Mutating a nanobody against a CMP/dCMP-type deaminase

The starting design is a nanobody (VHH) modelled against a mostly helical surface of a CMP/dCMP-type deaminase domain-containing protein from Gammaproteobacteria. All structures and binding outcomes here are computed predictions, and none comes from an assay.

Target sequence: MMHTTIPLPDWLETLNRQSAPFASTRDAMAFVLAAASHNSGDGGGPFAAAVLDANLNLVAVGVNRVVAAQGSILHAEMVALLLAQQRLGSHDLASHGHFTLVTSCAPCAMCLGAIPFSGVQRVVCGARGEDAEAIGFDEGDKPDSWAQKLIDRGIAVELDVARDSAVAVLAEYRERGGVVY

Starting nanobody: QVQLQESGGGLVQAGDSLRLSCAASGRLLLVKNLGWFRQAPGKEREFVAGISVSDGSTHYADFVKGRFTISRDNVKNTVYLQMNSLKPEDTAVYYCAASYLLLLRRSAAAYLYWGQGTQVTVSS

A model of the two together, with the target as the first chain:
Amino acid sequence: MMHTTIPLPDWLETLNRQSAPFASTRDAMAFVLAAASHNSGDGGGPFAAAVLDANLNLVAVGVNRVVAAQGSILHAEMVALLLAQQRLGSHDLASHGHFTLVTSCAPCAMCLGAIPFSGVQRVVCGARGEDAEAIGFDEGDKPDSWAQKLIDRGIAVELDVARDSAVAVLAEYRERGGVVY
Amino acid sequence: QVQLQESGGGLVQAGDSLRLSCAASGRLLLVKNLGWFRQAPGKEREFVAGISVSDGSTHYADFVKGRFTISRDNVKNTVYLQMNSLKPEDTAVYYCAASYLLLLRRSAAAYLYWGQGTQVTVSS
């Protein structure tokens, strides 16, 4: 039997033990942005994401560990979705209820492709892809209509939630000389 | 969640002193900087003073430097603003704010967590 582990920081486990529900998705975005900033000070990229249930309880939070864990797929959304699915024991979150992905930045092409298979029904975004590209990140090739394509699949999309605060995380990362990829 | 609760505001005469307190609770791991902002009627929120959680370094707006002192009690997770030589133009609602960004900033946009505010009124 082959085992593969993804080295995630201990403080992320602490954040994943949150028990109190968020008051709103904007409140959840504040938490996600703070996790993104913390991660950028701990060898990670300036991105975080969280999966919430219908009552706005945290199911899982993930952060970008692409460089820190040497895995190109370890974007914040991918980590958050993986952790949430492992906690619920399902590759399809929809089998367990209504779930929202709150992400510090609109998904790159890879994460966009993963979202329809995850079973989330809603995506809430802070920064836009162009905000990440402005500091040098490659968001890949995705259609201009990416949000509408998710909506057409029954996945709600809310953009620009606390966008100025989300952009501030990206800007600080660049100012501090963070690695881009 | 991070929760911030201010206290210590009130009505004073020009030249008086006040000490504001801000108790912080919740997920303090994510708090990197704490600050005081103020908002006078019809004005935008403006930075007053900030303190780094990690090393205790302090920053002040030019208009308050020398009259106000920010300090922090790490055990109580409480931030103080000692305001001396108060002027009528210091009249405002004073807000405690917490920043998630690693570098201390003067812009309100860098602060995601806010208290409800405490009124300071300085009469001539």

Residues are numbered sequentially along each chain, not by an antibody scheme. In the nanobody's CDR1 loop, R27 lies against target Q18, F22 and F31, and L30 against target L15, F31 and A34, while binder L29, L30 and K32 gather around target H38.

In CDR3, Y100 spans target L33, A34 and V169, and binder L101 covers target A168, V169 and E172. Binder L102 and L103 rest on target E172 and R176, with backbone hydrogen bonds to E172. Binder R105 forms salt bridges with target E172 and E175, and binder L112 touches target A30. Each mutant is made from the best design so far and compared with it.

1. A109->E leaves predicted affinity about the same. The alanine only grazes target S165, and the glutamate finds no steady partner. New contacts elsewhere, including hydrogen bonds to target D27 and A20, bring no net benefit, so the starting design stays.

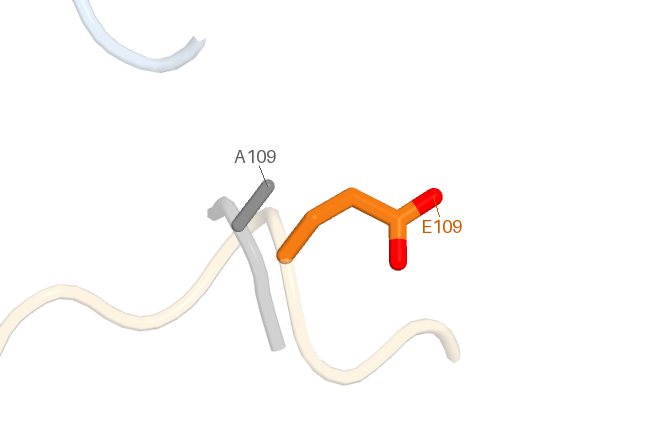
A109->E, with the old side chain gray and the new one orange; target residues are blue in close-ups, but none is near enough to draw here. The close-ups each come from a single predicted structure, whose polar contacts are dashed; the description keeps to bonds found in a majority of the models.

2. Y100->E makes predicted affinity fall sharply and is discarded. Besides its nonpolar packing, the tyrosine hydrogen-bonds to the backbone of target S165, whereas the mutant cannot be placed reliably. A charge beside target L33, A34 and V169 is probably costly, at least with the rest of the loop unchanged.

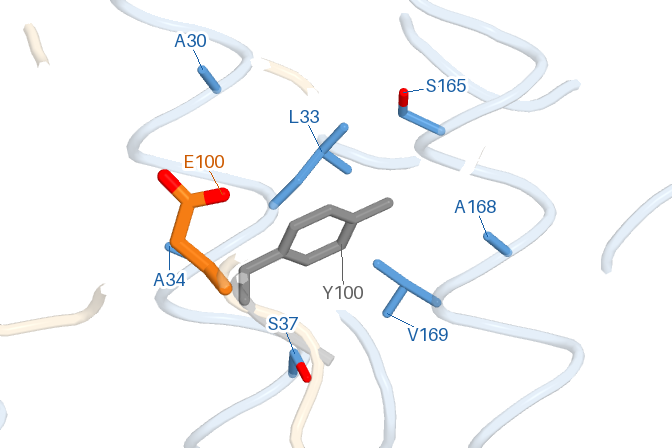
Y100->E with target A30, L33, A34, S37, S165, A168 and V169.

3. With R105->L, predicted affinity falls steeply. The salt bridges to target E172 and E175 disappear, the leucine makes no lasting contact, and the nanobody sits differently. This mutant alone cannot separate the cost of losing arginine from that of adding leucine. The arginine is retained.

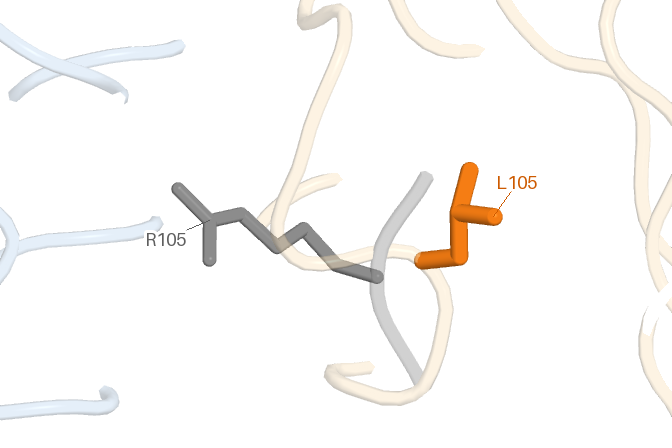
R105->L, with the old binder laid onto the new pose and no target residue near enough to draw.

4. Together, K32->Y, L102->R and L103->G cause a large fall in predicted affinity, and none is kept. They replace a lysine that hydrogen-bonds to target H38 and both leucines lying on target E172 and R176. No dependable pose emerges, and the blame cannot be assigned to one mutation.

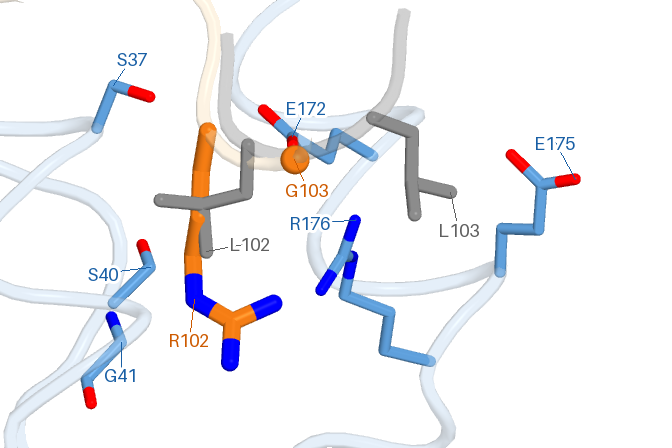
L102->R and L103->G with target S37, S40, G41, E172, E175 and R176.

5. After R105->S, predicted affinity holds roughly steady, and the starting design remains the best design so far. Serine also gives up both salt bridges, while binder A109 and L112 gain contacts with target D164 and S165, respectively. The bridges therefore seem dispensable, which suggests that mutant 3 suffers from something particular to leucine.

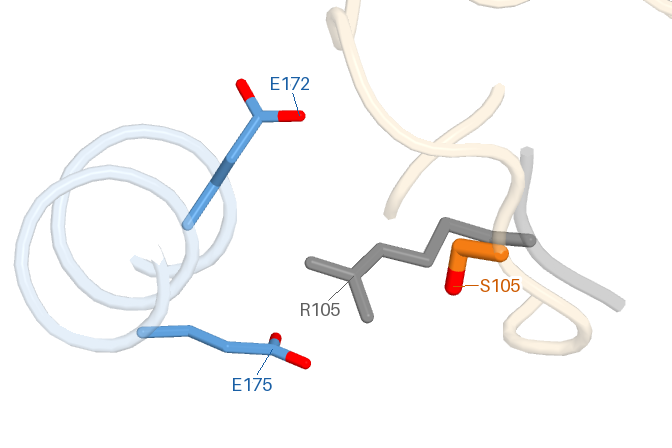
R105->S with target E172 and E175.

6. L102->H raises predicted affinity and is carried forward. Histidine preserves the packing against target E172 and R176 and the backbone hydrogen bond to E172. It also touches target S37 and hydrogen-bonds to its backbone, while binder L103 reaches target E175. A ring that can both pack and hydrogen-bond plausibly suits this polar spot better than leucine does.

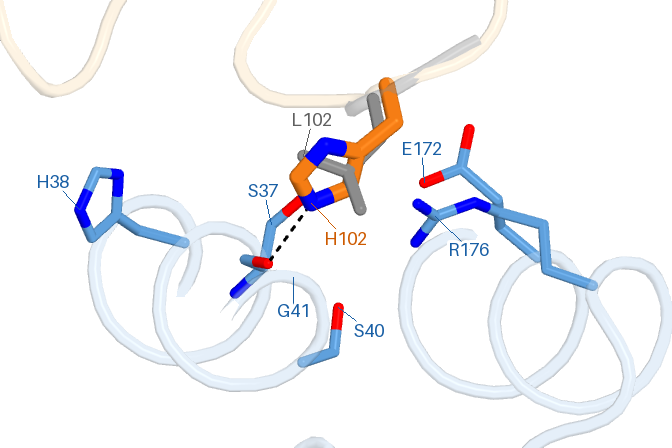
L102->H with target S37, H38, S40, G41, E172 and R176.

7. L101->S lowers predicted affinity greatly and is dropped. Packing across target A168, V169 and E172 gives way to a hydrogen bond with E172, and binder L29 and K32 lose their packing against target H38. The polar bond apparently cannot repay the lost nonpolar cover.

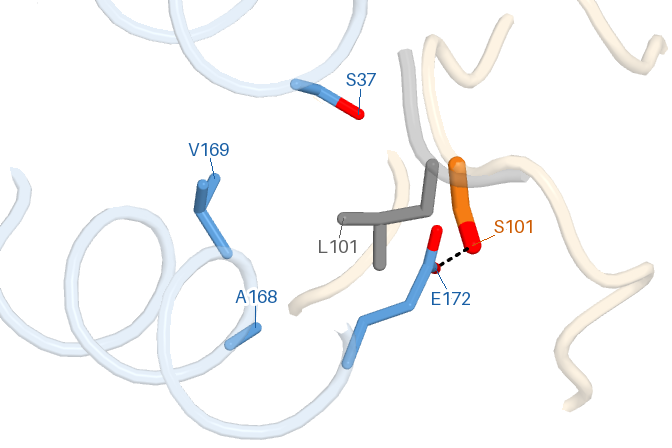
L101->S with target S37, A168, V169 and E172.

8. With Y100->L, predicted affinity falls sharply, so the tyrosine stays. Leucine is nonpolar, but it lacks the ring that lies across target L33, A34 and V169 and the hydroxyl that reaches target S165. The mutant has no trustworthy pose to inspect, though hydrophobicity alone seems insufficient here.

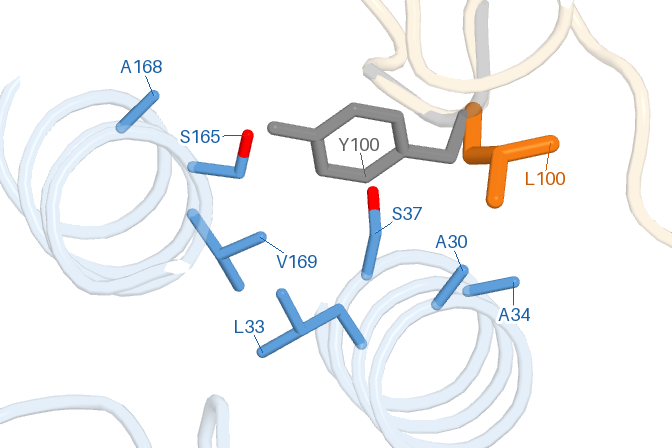
Y100->L with target A30, L33, A34, S37, S165, A168 and V169.

9. Combining H102->R, L103->G and R105->P sends predicted affinity far down, and the mutant is set aside. The old residues engage target S37, E172, E175 and R176; the new ones cannot be located with confidence. Glycine loosens a backbone and proline restricts it, so a distorted CDR3 is one possible cause.

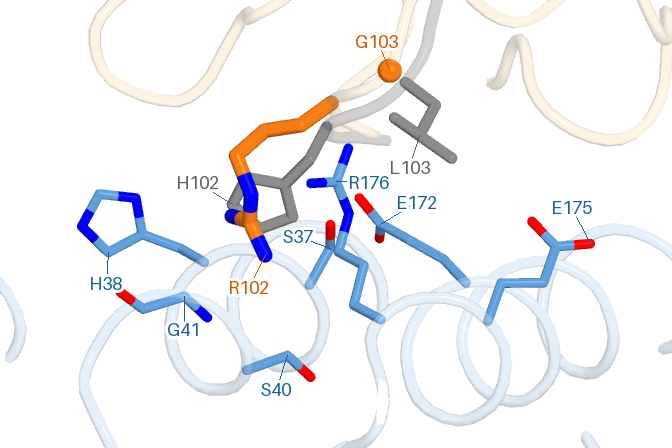
H102->R and L103->G with target S37, H38, S40, G41, E172, E175 and R176.

10. R27->L brings a rise in predicted affinity and joins H102 in the best design so far. The arginine by now touches only target Q18, whereas leucine also reaches target L15 and F31, and binder L29 gains target T14. A nonpolar side chain is likely the better match for this greasy patch.

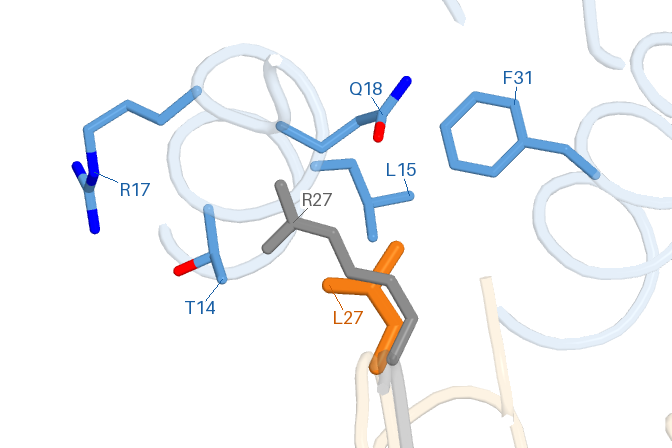
R27->L with target T14, L15, R17, Q18 and F31.

11. H102->P, L103->Y and R105->P together produce a steep fall in predicted affinity and are rejected. The replaced residues supply backbone hydrogen bonds to target E172 and salt bridges to target E172 and E175, and the mutant yields no reliable pose. Proline has no backbone NH to donate, which may matter at binder position 102, but that mutation is not isolated.

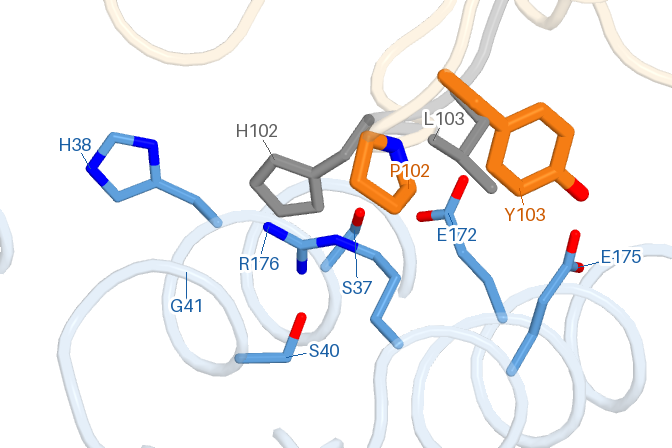
H102->P and L103->Y, with the mutant laid onto the earlier design's pose beside target S37, H38, S40, G41, E172, E175 and R176.

12. With L30->F, Y100->D and L101->G, predicted affinity falls, and none is adopted. Phenylalanine trades target H38 for A35. Aspartate keeps target A34 and S37 but loses L33, S165 and V169, and glycine only brushes the target where leucine covered it. Thinner CDR3 packing is a reasonable explanation, although the individual effects are entangled.

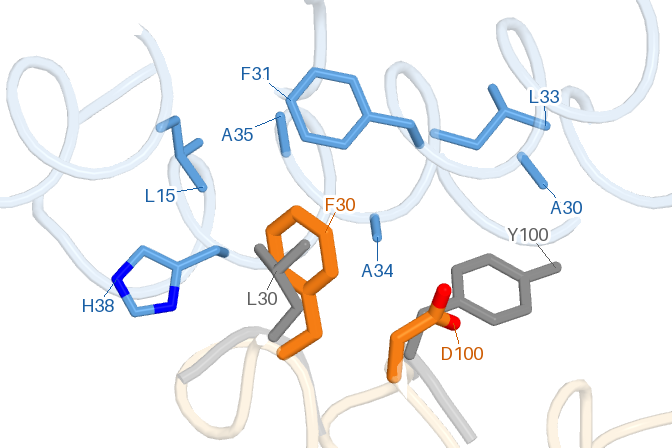
L30->F and Y100->D with target L15, A30, F31, L33, A34, A35 and H38.

13. L101->M lowers predicted affinity, so the best design so far is unchanged. Methionine meets target A168, V169 and E172 just as leucine does, so its own contacts do not explain the result. Binder L29, L30 and Y100 lose target L15, F31 and L33, respectively, perhaps through a small shift in seating.

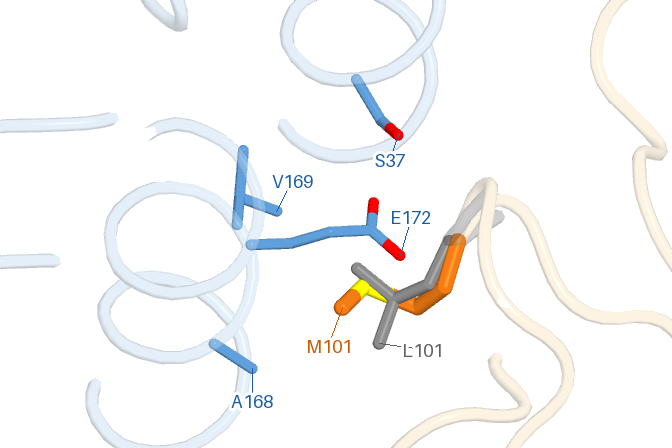
L101->M with target S37, A168, V169 and E172.

14. After H102->R, predicted affinity falls, and histidine is retained. Arginine keeps the contacts with target E172 but loses target S37 and brings its positive charge close to target R176. Neighbouring binder L103 also loses its packing. Charge repulsion and the missing hydrogen bond probably both contribute.

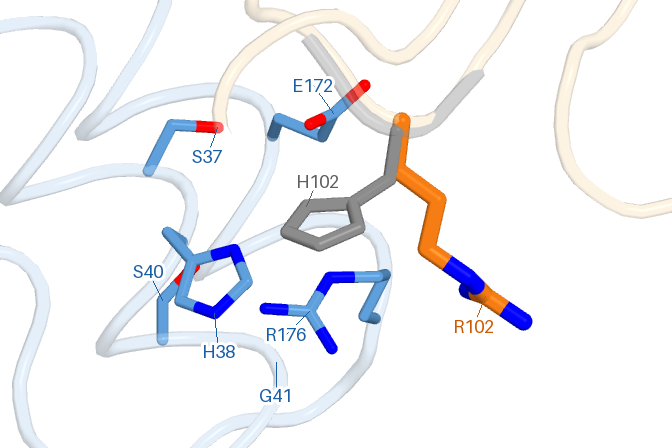
H102->R with target S37, H38, S40, G41, E172 and R176.

15. Y100->S, L101->M and A109->E together raise predicted affinity, and all are kept. Serine touches only target A34, and methionine covers target A168 and E172 without V169. Glutamate lies against target D164 and makes a backbone hydrogen bond to target S165, while binder L112 gains target L33 and A34. Some packing against target F31, S37 and H38 is lost. Alone in earlier designs, L101->M is unfavorable and A109->E neutral, so context seems to matter. The small serine may make room for binder L112, but it is never tested alone, and the credit belongs to the combination.

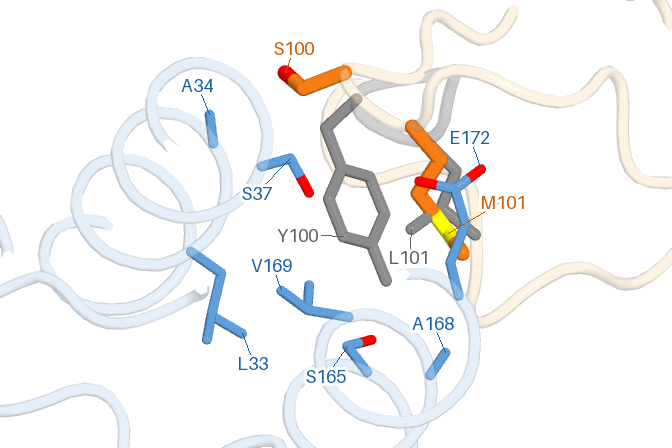
Y100->S and L101->M with target L33, A34, S37, S165, A168, V169 and E172.

The best design overall carries R27->L, Y100->S, L101->M, L102->H and A109->E. Its predicted affinity is far above that of the starting design, and its interface is modelled with confidence.

Final nanobody: QVQLQESGGGLVQAGDSLRLSCAASGLLLLVKNLGWFRQAPGKEREFVAGISVSDGSTHYADFVKGRFTISRDNVKNTVYLQMNSLKPEDTAVYYCAASSMHLLRRSAEAYLYWGQGTQVTVSS

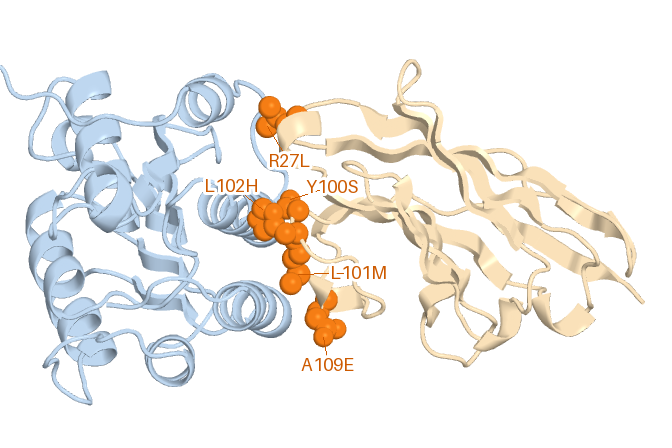
The whole final complex, with the target pale blue, the binder pale orange and the side chains that differ from the start as orange spheres.

In CDR1, the predictions favor nonpolar side chains facing the target patch around L15, F31 and A34. Leucine is preferred to arginine at binder position 27, alongside the retained L29 and L30, while binder K32 hydrogen-bonds to target H38.

In CDR3, they favor a sizeable nonpolar residue at 101 over target A168, and histidine at 102, which in the final model hydrogen-bonds to target S37, S40 and G41. Leucine remains at binder position 103, and the backbones of 102 and 103 hold target E172. Binder position 105 accepts arginine or serine. Binder position 100 depends on its neighbours: tyrosine beats glutamate or leucine as a single change, yet serine with M101 and E109 does better still, with binder L112 covering target L33 and A34.

The predictions argue against serine at binder position 101, arginine at 102 beside target R176, and leucine at binder position 105. Acidic residues at 100 and glycine or proline within this stretch of CDR3 also look unfavorable, although aspartate, glycine and proline appear only alongside other mutations.